Designing a minibinder against triosephosphate isomerase

The starting design is a 63-residue minibinder with two helices, and the model cannot place it on its target with any certainty. That target is the glycolytic enzyme triosephosphate isomerase from Gammaproteobacteria.

Target sequence: MRGQYIIGNWKMNGCKTSVTSLLNALRDVEKKEQSNVTMVVCPPYIFLDKTQKMLEKSPLQWGGQNMAAEPEGPYTGEISGLMLYEFGCRYVLLGHSERRQHYAETNDQIAKKFNLAVNSGLTPILCVGETLAERQANQTQVVLQTQLEKIIAHASPLLPQAIIAYEPVWAIGTGVSAEPEQAQEIHQFLRDQIRMVDSDLAQILPILYGGSVKISNANALFQMPDIDGGLIGGASLDASEFLSIYEIMTSIERHNS

Starting binder: MRRRRRTRRERRIERLERLLEQFQRYIENFFKHGGNQTPRDYERFFRRVEFFFRYFVKILLED

A model of the two together, with the target as the first chain:
């Protein structure tokens, strides 16, 4: 059975007071028996120590928003996968669209980070997605295939230990979400690409929706057979909304007919 | 097959070698953290051991 995930990417948000309030509101979340849904938060690096201390006895897990492509050494300002692990991270976001866009991260660099993340004990959350220009040029499938191909070529034995997140980059930051059926089509395409390499892997690999997820659309999105949860931005900064989205995911009965 | 192409057997051996090297590094890193591993950390560790064996056997049995 595929794992299901509700992952909060806080991005570059937070201060001491707001982080404490948010973590206090989330840490007592009740994990239902029989639930296959894992709740994760990804705060900025500077808050990982507080996160570890506050979530030590919580079922809530946490991760990093990035990591270095090197295990250690003369990389001033960078944070390694082993550092993240020592501070209790078990997940790390890799290849997020904002990093591809703002910092020119390449598929080769992301593949290198992917391998290091798994070797460090982390579960990589590999973000893939096409830009608006690429979508308008009908290049969505080619872009996604290329992004996955680098990981498959270098790290295929490690894919069972990963999560994929589809980011409809054309919708990020606009408040606009893909229709559930549109998201499902892309999620199915991604799973089909994995299936071409390994059909057993395609059955177990979680693929999350990384567009706008709100209470109002979560049920329709998460009922789709190839959407295994969400990578959530803005809604993850509001404890009530984030918890509501988590509860919606846990209430959905999956059918494998 | 042309002499520049690897055989299916050679490709399989290369994949197995990479898998073993990656798994060795994972094990080494896991135990670097000493006695601070939690029960949840050990559950993740053994789950990854299980995936390694399944995938290793799958590669061995490919036609």
């Amino acid at each position: 059975m595929r794992g299901q995930y509700i992952i909060g990417n806080w991005k570059m948000n937070g201060c001491k007071t707001s982080v404490t309030s948010l973590l206090n509101a989330l840490r007592d979340v009740e994990k239902k028996e029989q639930s296959n849904v894992t709740m994760v938060v990804c705060p900025p690096y500077i808050f990982l120590d507080k996160t570890q201390k506050m979530l030590e006895k919580s079922p809530l897990q946490w991760g990093g928003q990035n990591m270095a492509a090197e295990p250690e050494g003369p990389y001033t300002g960078e944070i390694s996968g082993l550092m993240l692990y020592e501070f209790g991270c078990r997940y790390v976001l890799l290849g997020h669209s904002e990093r591809r866009q703002h910092y020119a991260e390449t598929n080769d660099q992301i593949a290198k980070k992917f391998n290091l993340a798994v070797n460090s004990g982390l579960t990589p959350i590999l973000c893939v997605g096409e830009t608006l220009a690429e979508r308008q040029a009908n290049q969505t499938q080619v872009v996604l295939q290329t992004q996955l191909e680098k990981i498959i070529a270098h790290a295929s034995p490690l894919l069972p230990q990963a999560i994929i997140a589809y980011e409809p980059v054309w919708a990020i930051g606009t408040g606009v979400s893909a229709e559930p059926e549109q998201a499902q089509e892309i999620h199915q395409f991604l799973r089909d690409q994995i299936r071409m390499v390994d059909s057993d892997l395609a059955q177990i690999l979680p693929i999350l929706y990384g567009g706008s997820v709100k209470i109002s659309n979560a049920n329709a999105l998460f009922q789709m057979p190839d959407i295994d949860g969400g990578l959530i931005g803005g809604a993850s900064l509001d404890a009530s909304e984030f918890l509501s989205i988590y509860e919606i995911m846990t209430s959905i009965e999956r059918h494998n007919s | 097959m042309r002499r520049r192409r690897r055989t299916r057997r050679e490709r399989r051996i290369e994949r197995l070698e990479r898998l073993l090297e990656q798994f060795q590094r994972y094990i080494e890193n896991f135990f670097k953290h000493g006695g601070n591993q939690t029960p949840r950390d050990y559950e993740r560790f053994f789950r990854r051991v299980e995936f390694f064996f399944r995938y290793f056997v799958k590669i061995l049995l490919e036609d």

All structures and binding changes here are computed predictions, not measurements. Each variant is built on the current lead and compared with it. Replaced residues belong to the binder, and the residues they touch belong to the target.

1. What does R48K do in the second helix, where Arg48 has no dependable contacts yet? The variant ranks worse. It still has no settled position, so contacts cannot explain the difference.

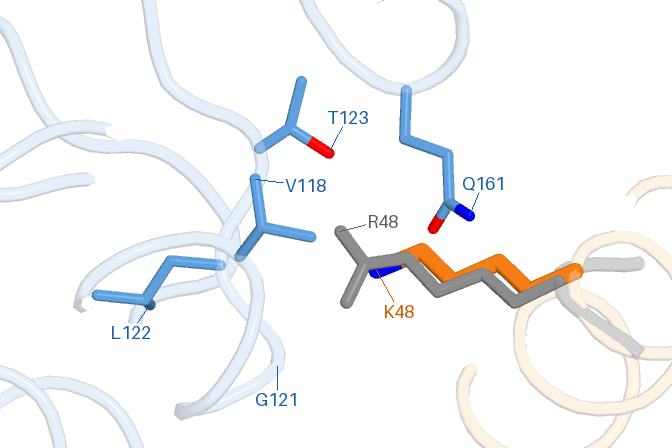
R48K near target Val118, Gly121 and Gln161, with the old side chain gray, the new one orange and target residues blue. Dashes in these pictures mark polar contacts in a single prediction; some don't hold up in repeat predictions, and the text doesn't count them.

2. How does Q22N+R44N+Y55W fare, changing three residues with no established partners? It is predicted to boost binding and becomes the current lead. The binder now docks: Asn22 hydrogen-bonds to target Asn115, including its backbone, and lies against Val118, Asn119 and Leu158. Trp55 covers Pro160, Asp198, Asp200, Leu201 and Ile204, while Asn44 grazes Arg90. A polar anchor and a broad ring plausibly secure one helix each, though this variant cannot apportion credit.

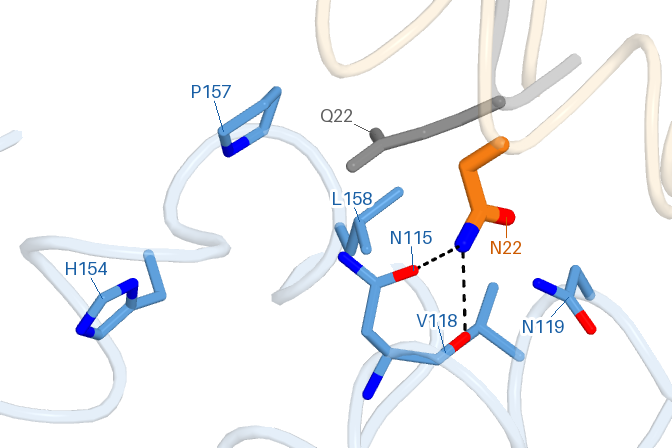
Q22N with target Asn115, Val118, Asn119 and Leu158.

3. Arg25 rests on target Asn119, Asn44 skims Arg90, and Lys58 forms salt bridges with Asp198 and Asp200. What follows from R25L+N44W+K58Y? Predicted binding is greatly diminished, and the docking becomes uncertain. Removing the charge that faces two aspartates is a likely contributor, but the other replacements may matter too.

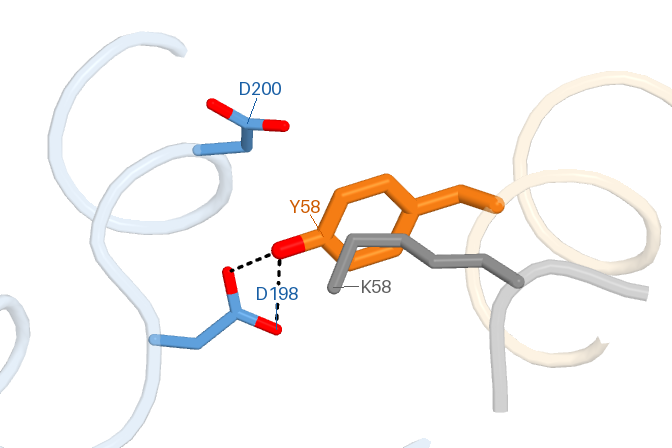
K58Y with target Asp198 and Asp200.

4. What about L19Q+R25N, where Leu19 lies against target Pro157 and Arg25 against Asn119? This is a far poorer predicted binder, with no reliable placement. Glutamine may suit the nonpolar proline ring poorly, or asparagine may be too short to stand in for arginine.

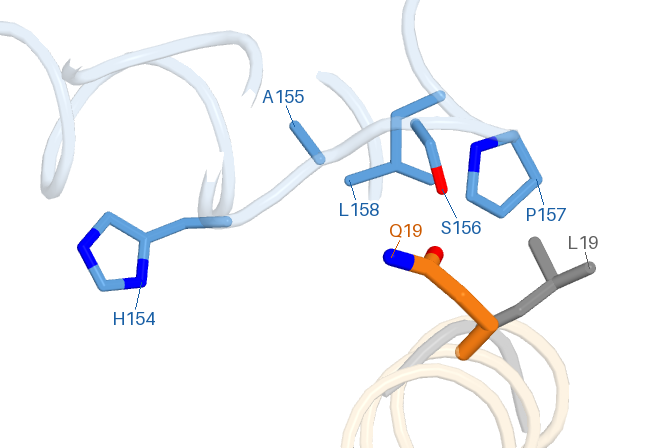
L19Q with target Ser156, Pro157 and Leu158.

5. Asn22 hydrogen-bonds to target Asn115. What happens when N22Q alone restores the original residue? The variant ranks worse and loses its defined docking. Both side chains end in an amide, so the shorter reach of asparagine probably matters.

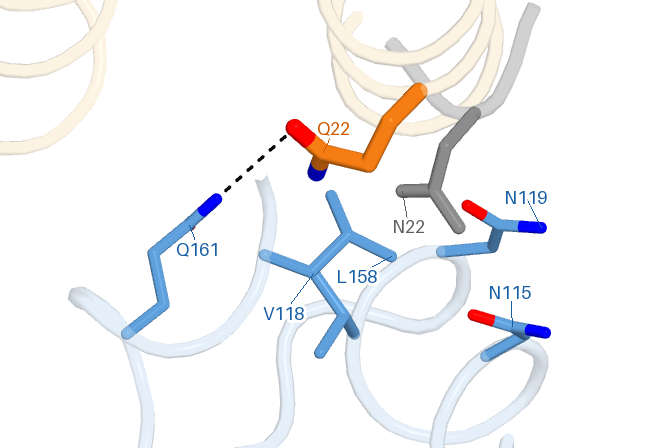
N22Q with target Asn115, Val118 and Asn119.

6. Arg48 now hydrogen-bonds to target Gln161 and the Val118 backbone, and touches Gly121. How does R48H compare? It ranks about level, and the current lead stays. Histidine keeps all these contacts, suggesting that hydrogen bonding here does not require a full positive charge.

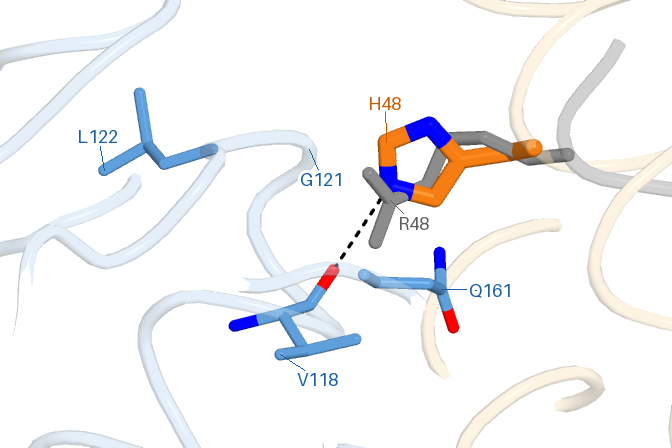
R48H with target Val118, Gly121 and Gln161.

7. Ile59 only brushes target Pro157, so what comes of I59V? The variant is inferior by the score. Valine, one carbon smaller, makes no lasting target contact. Losing so faint a touch is at best a partial explanation.

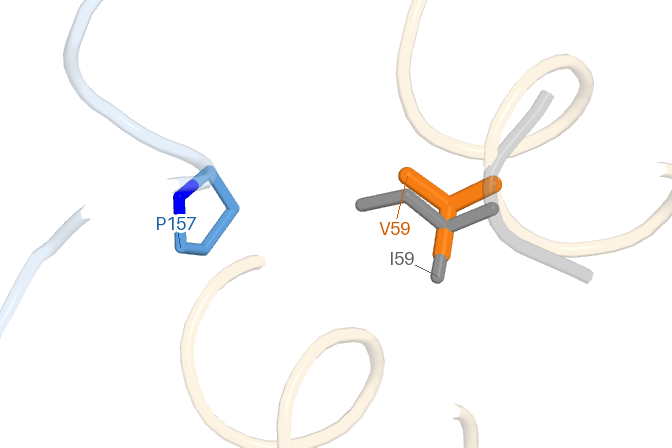
I59V with target Pro157.

8. In the first helix, Arg18 hydrogen-bonds to the backbone of target Ala153. What is the effect of R18V? It gives a better predicted binder and is carried forward. Val18 nestles against Pro157 and Leu158, and elsewhere binder Arg40 meets Trp62. A compact hydrophobic group seems to suit this nonpolar patch better than a long, charged one.

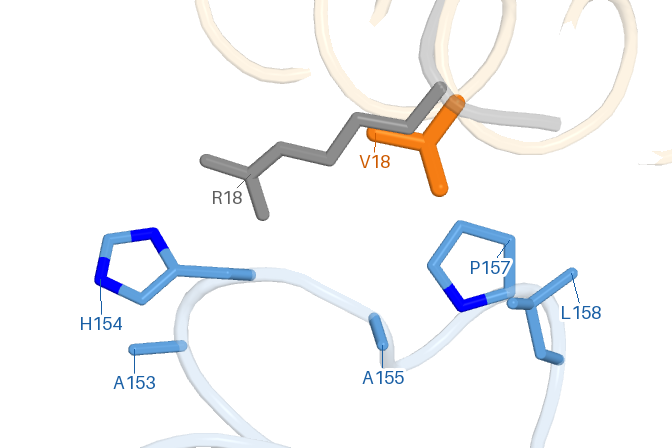
R18V with target Ala153, Pro157 and Leu158.

9. How does R15Q+D41S perform, given that Arg15 leans on target Pro157 and Asp41 forms a salt bridge with Arg90? It is predicted to diminish binding. Gln15 keeps the proline contact and adds a hydrogen bond to Ser156, but Ser41 hardly reaches Tyr85 and Arg90. Binder Lys32 also loses its salt bridge to Glu72. The missing charge pairs may outweigh the new bond.

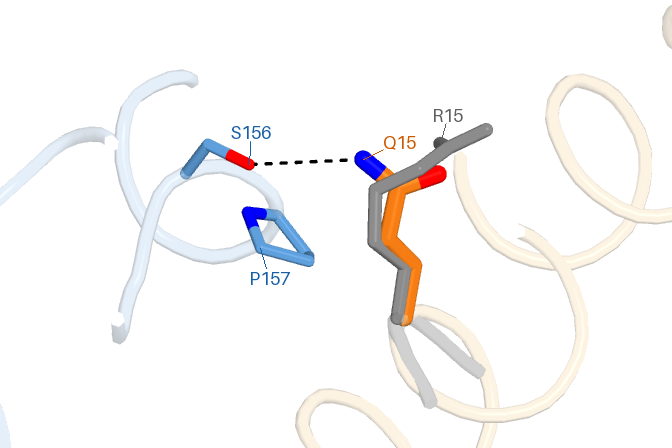
R15Q with target Ser156 and Pro157.

10. Asn29 touches target Leu82 and hydrogen-bonds to Asn119, including its backbone. Arg40 bonds to Gln61 and lies on Trp62, near the like-charged Arg90. Where does N29K+R40W lead? The variant ranks far worse. Lys29 keeps Leu82 and the backbone bond and adds Ser120, Trp40 rests on Pro59, and binder Asn22 loses its bonds to Asn115. The larger side chains may shift the binder off that anchor, though neither is tested alone.

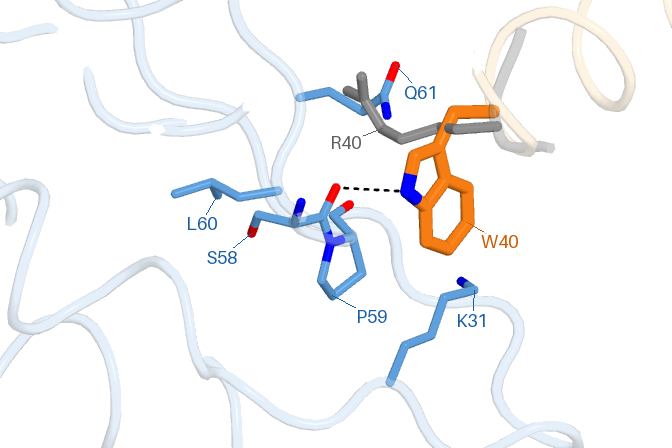
R40W with target Pro59, Leu60 and Gln61, the old binder overlaid on the new pose.

11. What does N29Q+K58R do, when Asn29 bonds to target Asn119 and Lys58 pairs with Asp198 and Asp200? Predicted binding drops sharply. Arg58 preserves both salt bridges, whereas Gln29 keeps only the Leu82 contact, and binder Lys32 parts from Glu72. The lost Asn119 bonds are a plausible cause, but arginine's different shape could contribute.

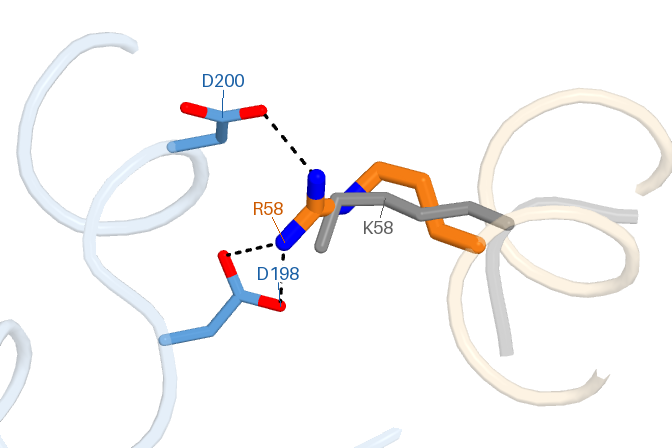
K58R with target Asp198 and Asp200.

12. And K58L by itself, replacing the lysine that faces those two target aspartates? It is far inferior by the score. Leucine scarcely touches Asp200, both salt bridges vanish, and binder Trp55 loses contact with Asp198. This acidic patch appears to need a positive partner.

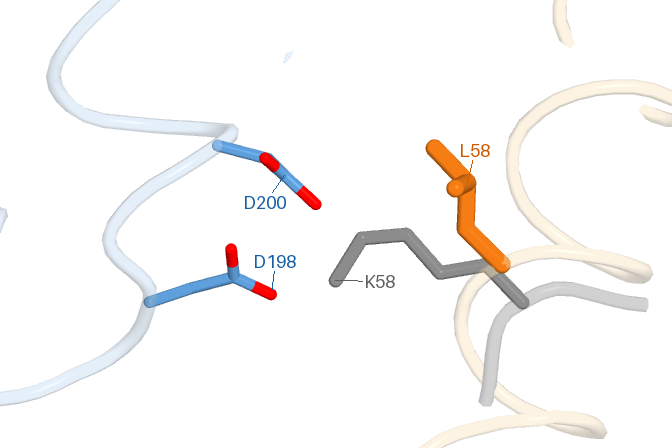
K58L with target Asp198 and Asp200.

13. His33 has no consistent partner, and Phe51 just grazes target Pro160. What does H33L+F51T bring? The variant ranks better and becomes the current lead. Leu33 fits against Leu82, Tyr85 and Glu86, while Thr51 meets Gln161. Binder Arg48 gives up its Gln161 hydrogen bond and gains contact with Leu122. Extra hydrophobic packing on the target helix may help, but the two replacements cannot be separated.

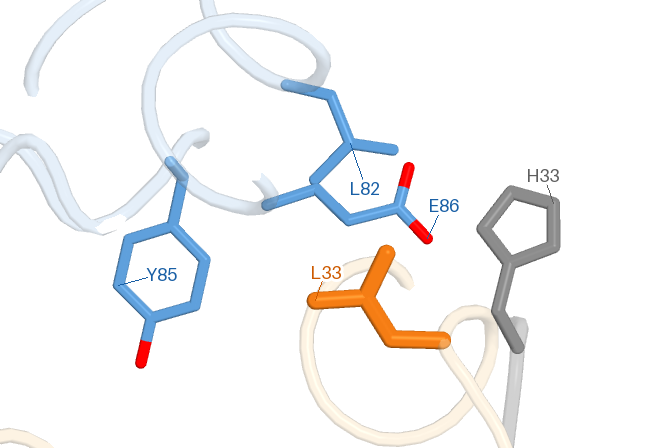
H33L with target Leu82, Tyr85 and Glu86.

14. How does D41L alone turn out, where Asp41 pairs with target Arg90? The result is a poorer predicted binder. Leu41 and binder Tyr26 gain contact with Tyr85, but the salt bridge goes, as do the bonds from binder Arg40 to Gln61 and the Gly88 backbone. The new packing apparently cannot make up for these polar links.

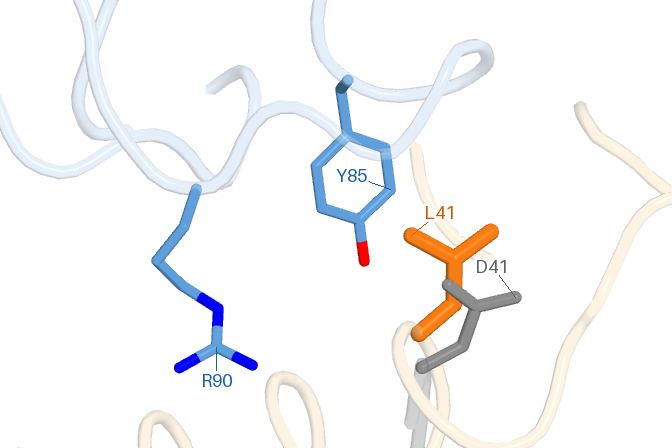
D41L with target Tyr85 and Arg90.

15. Tyr26 lies on target Asn119 and Gly121, Gln37 sits in a loop with no regular partner, and Thr51 touches Gln161. What comes of Y26F+Q37A+T51K? Predicted binding is essentially unchanged, so the current lead stays. Phe26 keeps the same contacts, Ala37 makes no steady ones, and Lys51 adds packing and a backbone hydrogen bond at Pro160. These positions may be tolerant, or the effects may cancel.

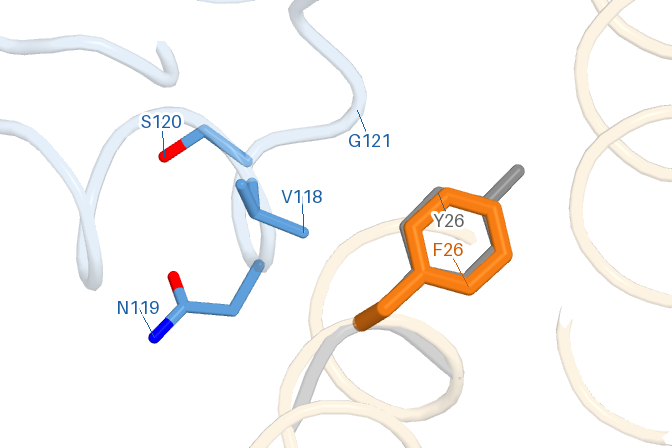
Y26F with target Asn119 and Gly121.

The best design overall carries R18V+Q22N+H33L+R44N+F51T+Y55W. It ranks far better than the start, and its interface is predicted with confidence.

Final binder: MRRRRRTRRERRIERLEVLLENFQRYIENFFKLGGNQTPRDYENFFRRVETFFRWFVKILLED

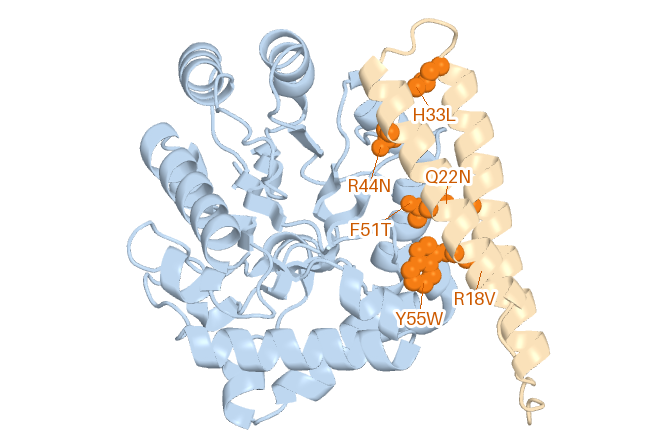
The final complex, with the target pale blue, the binder pale orange and side chains that differ from the start as orange spheres.

Along the binder's first helix, the predictions favor nonpolar side chains at both ends of a polar center. Val18 and Leu19 meet target Pro157, and Leu33 meets Leu82 and Tyr85. Between them, the short amides of Asn22 and Asn29 hydrogen-bond to target Asn115 and Asn119, with binder Arg25 and an aromatic ring at 26 also resting on Asn119.

Along the second helix, they favor complementary charges: Asp41 opposite target Arg90, and Lys58 opposite Asp198 and Asp200. The best design also places a hydrogen-bond donor at 48 against the backbone around target Val118, and the broad ring of Trp55 over Pro160, Leu201 and Ile204.

The predictions argue most directly against lengthening Asn22, shortening Ile59, or replacing either Asp41 or Lys58 with leucine. Larger residues at 29 and replacements of Arg25 also look risky, though they appear only alongside other changes.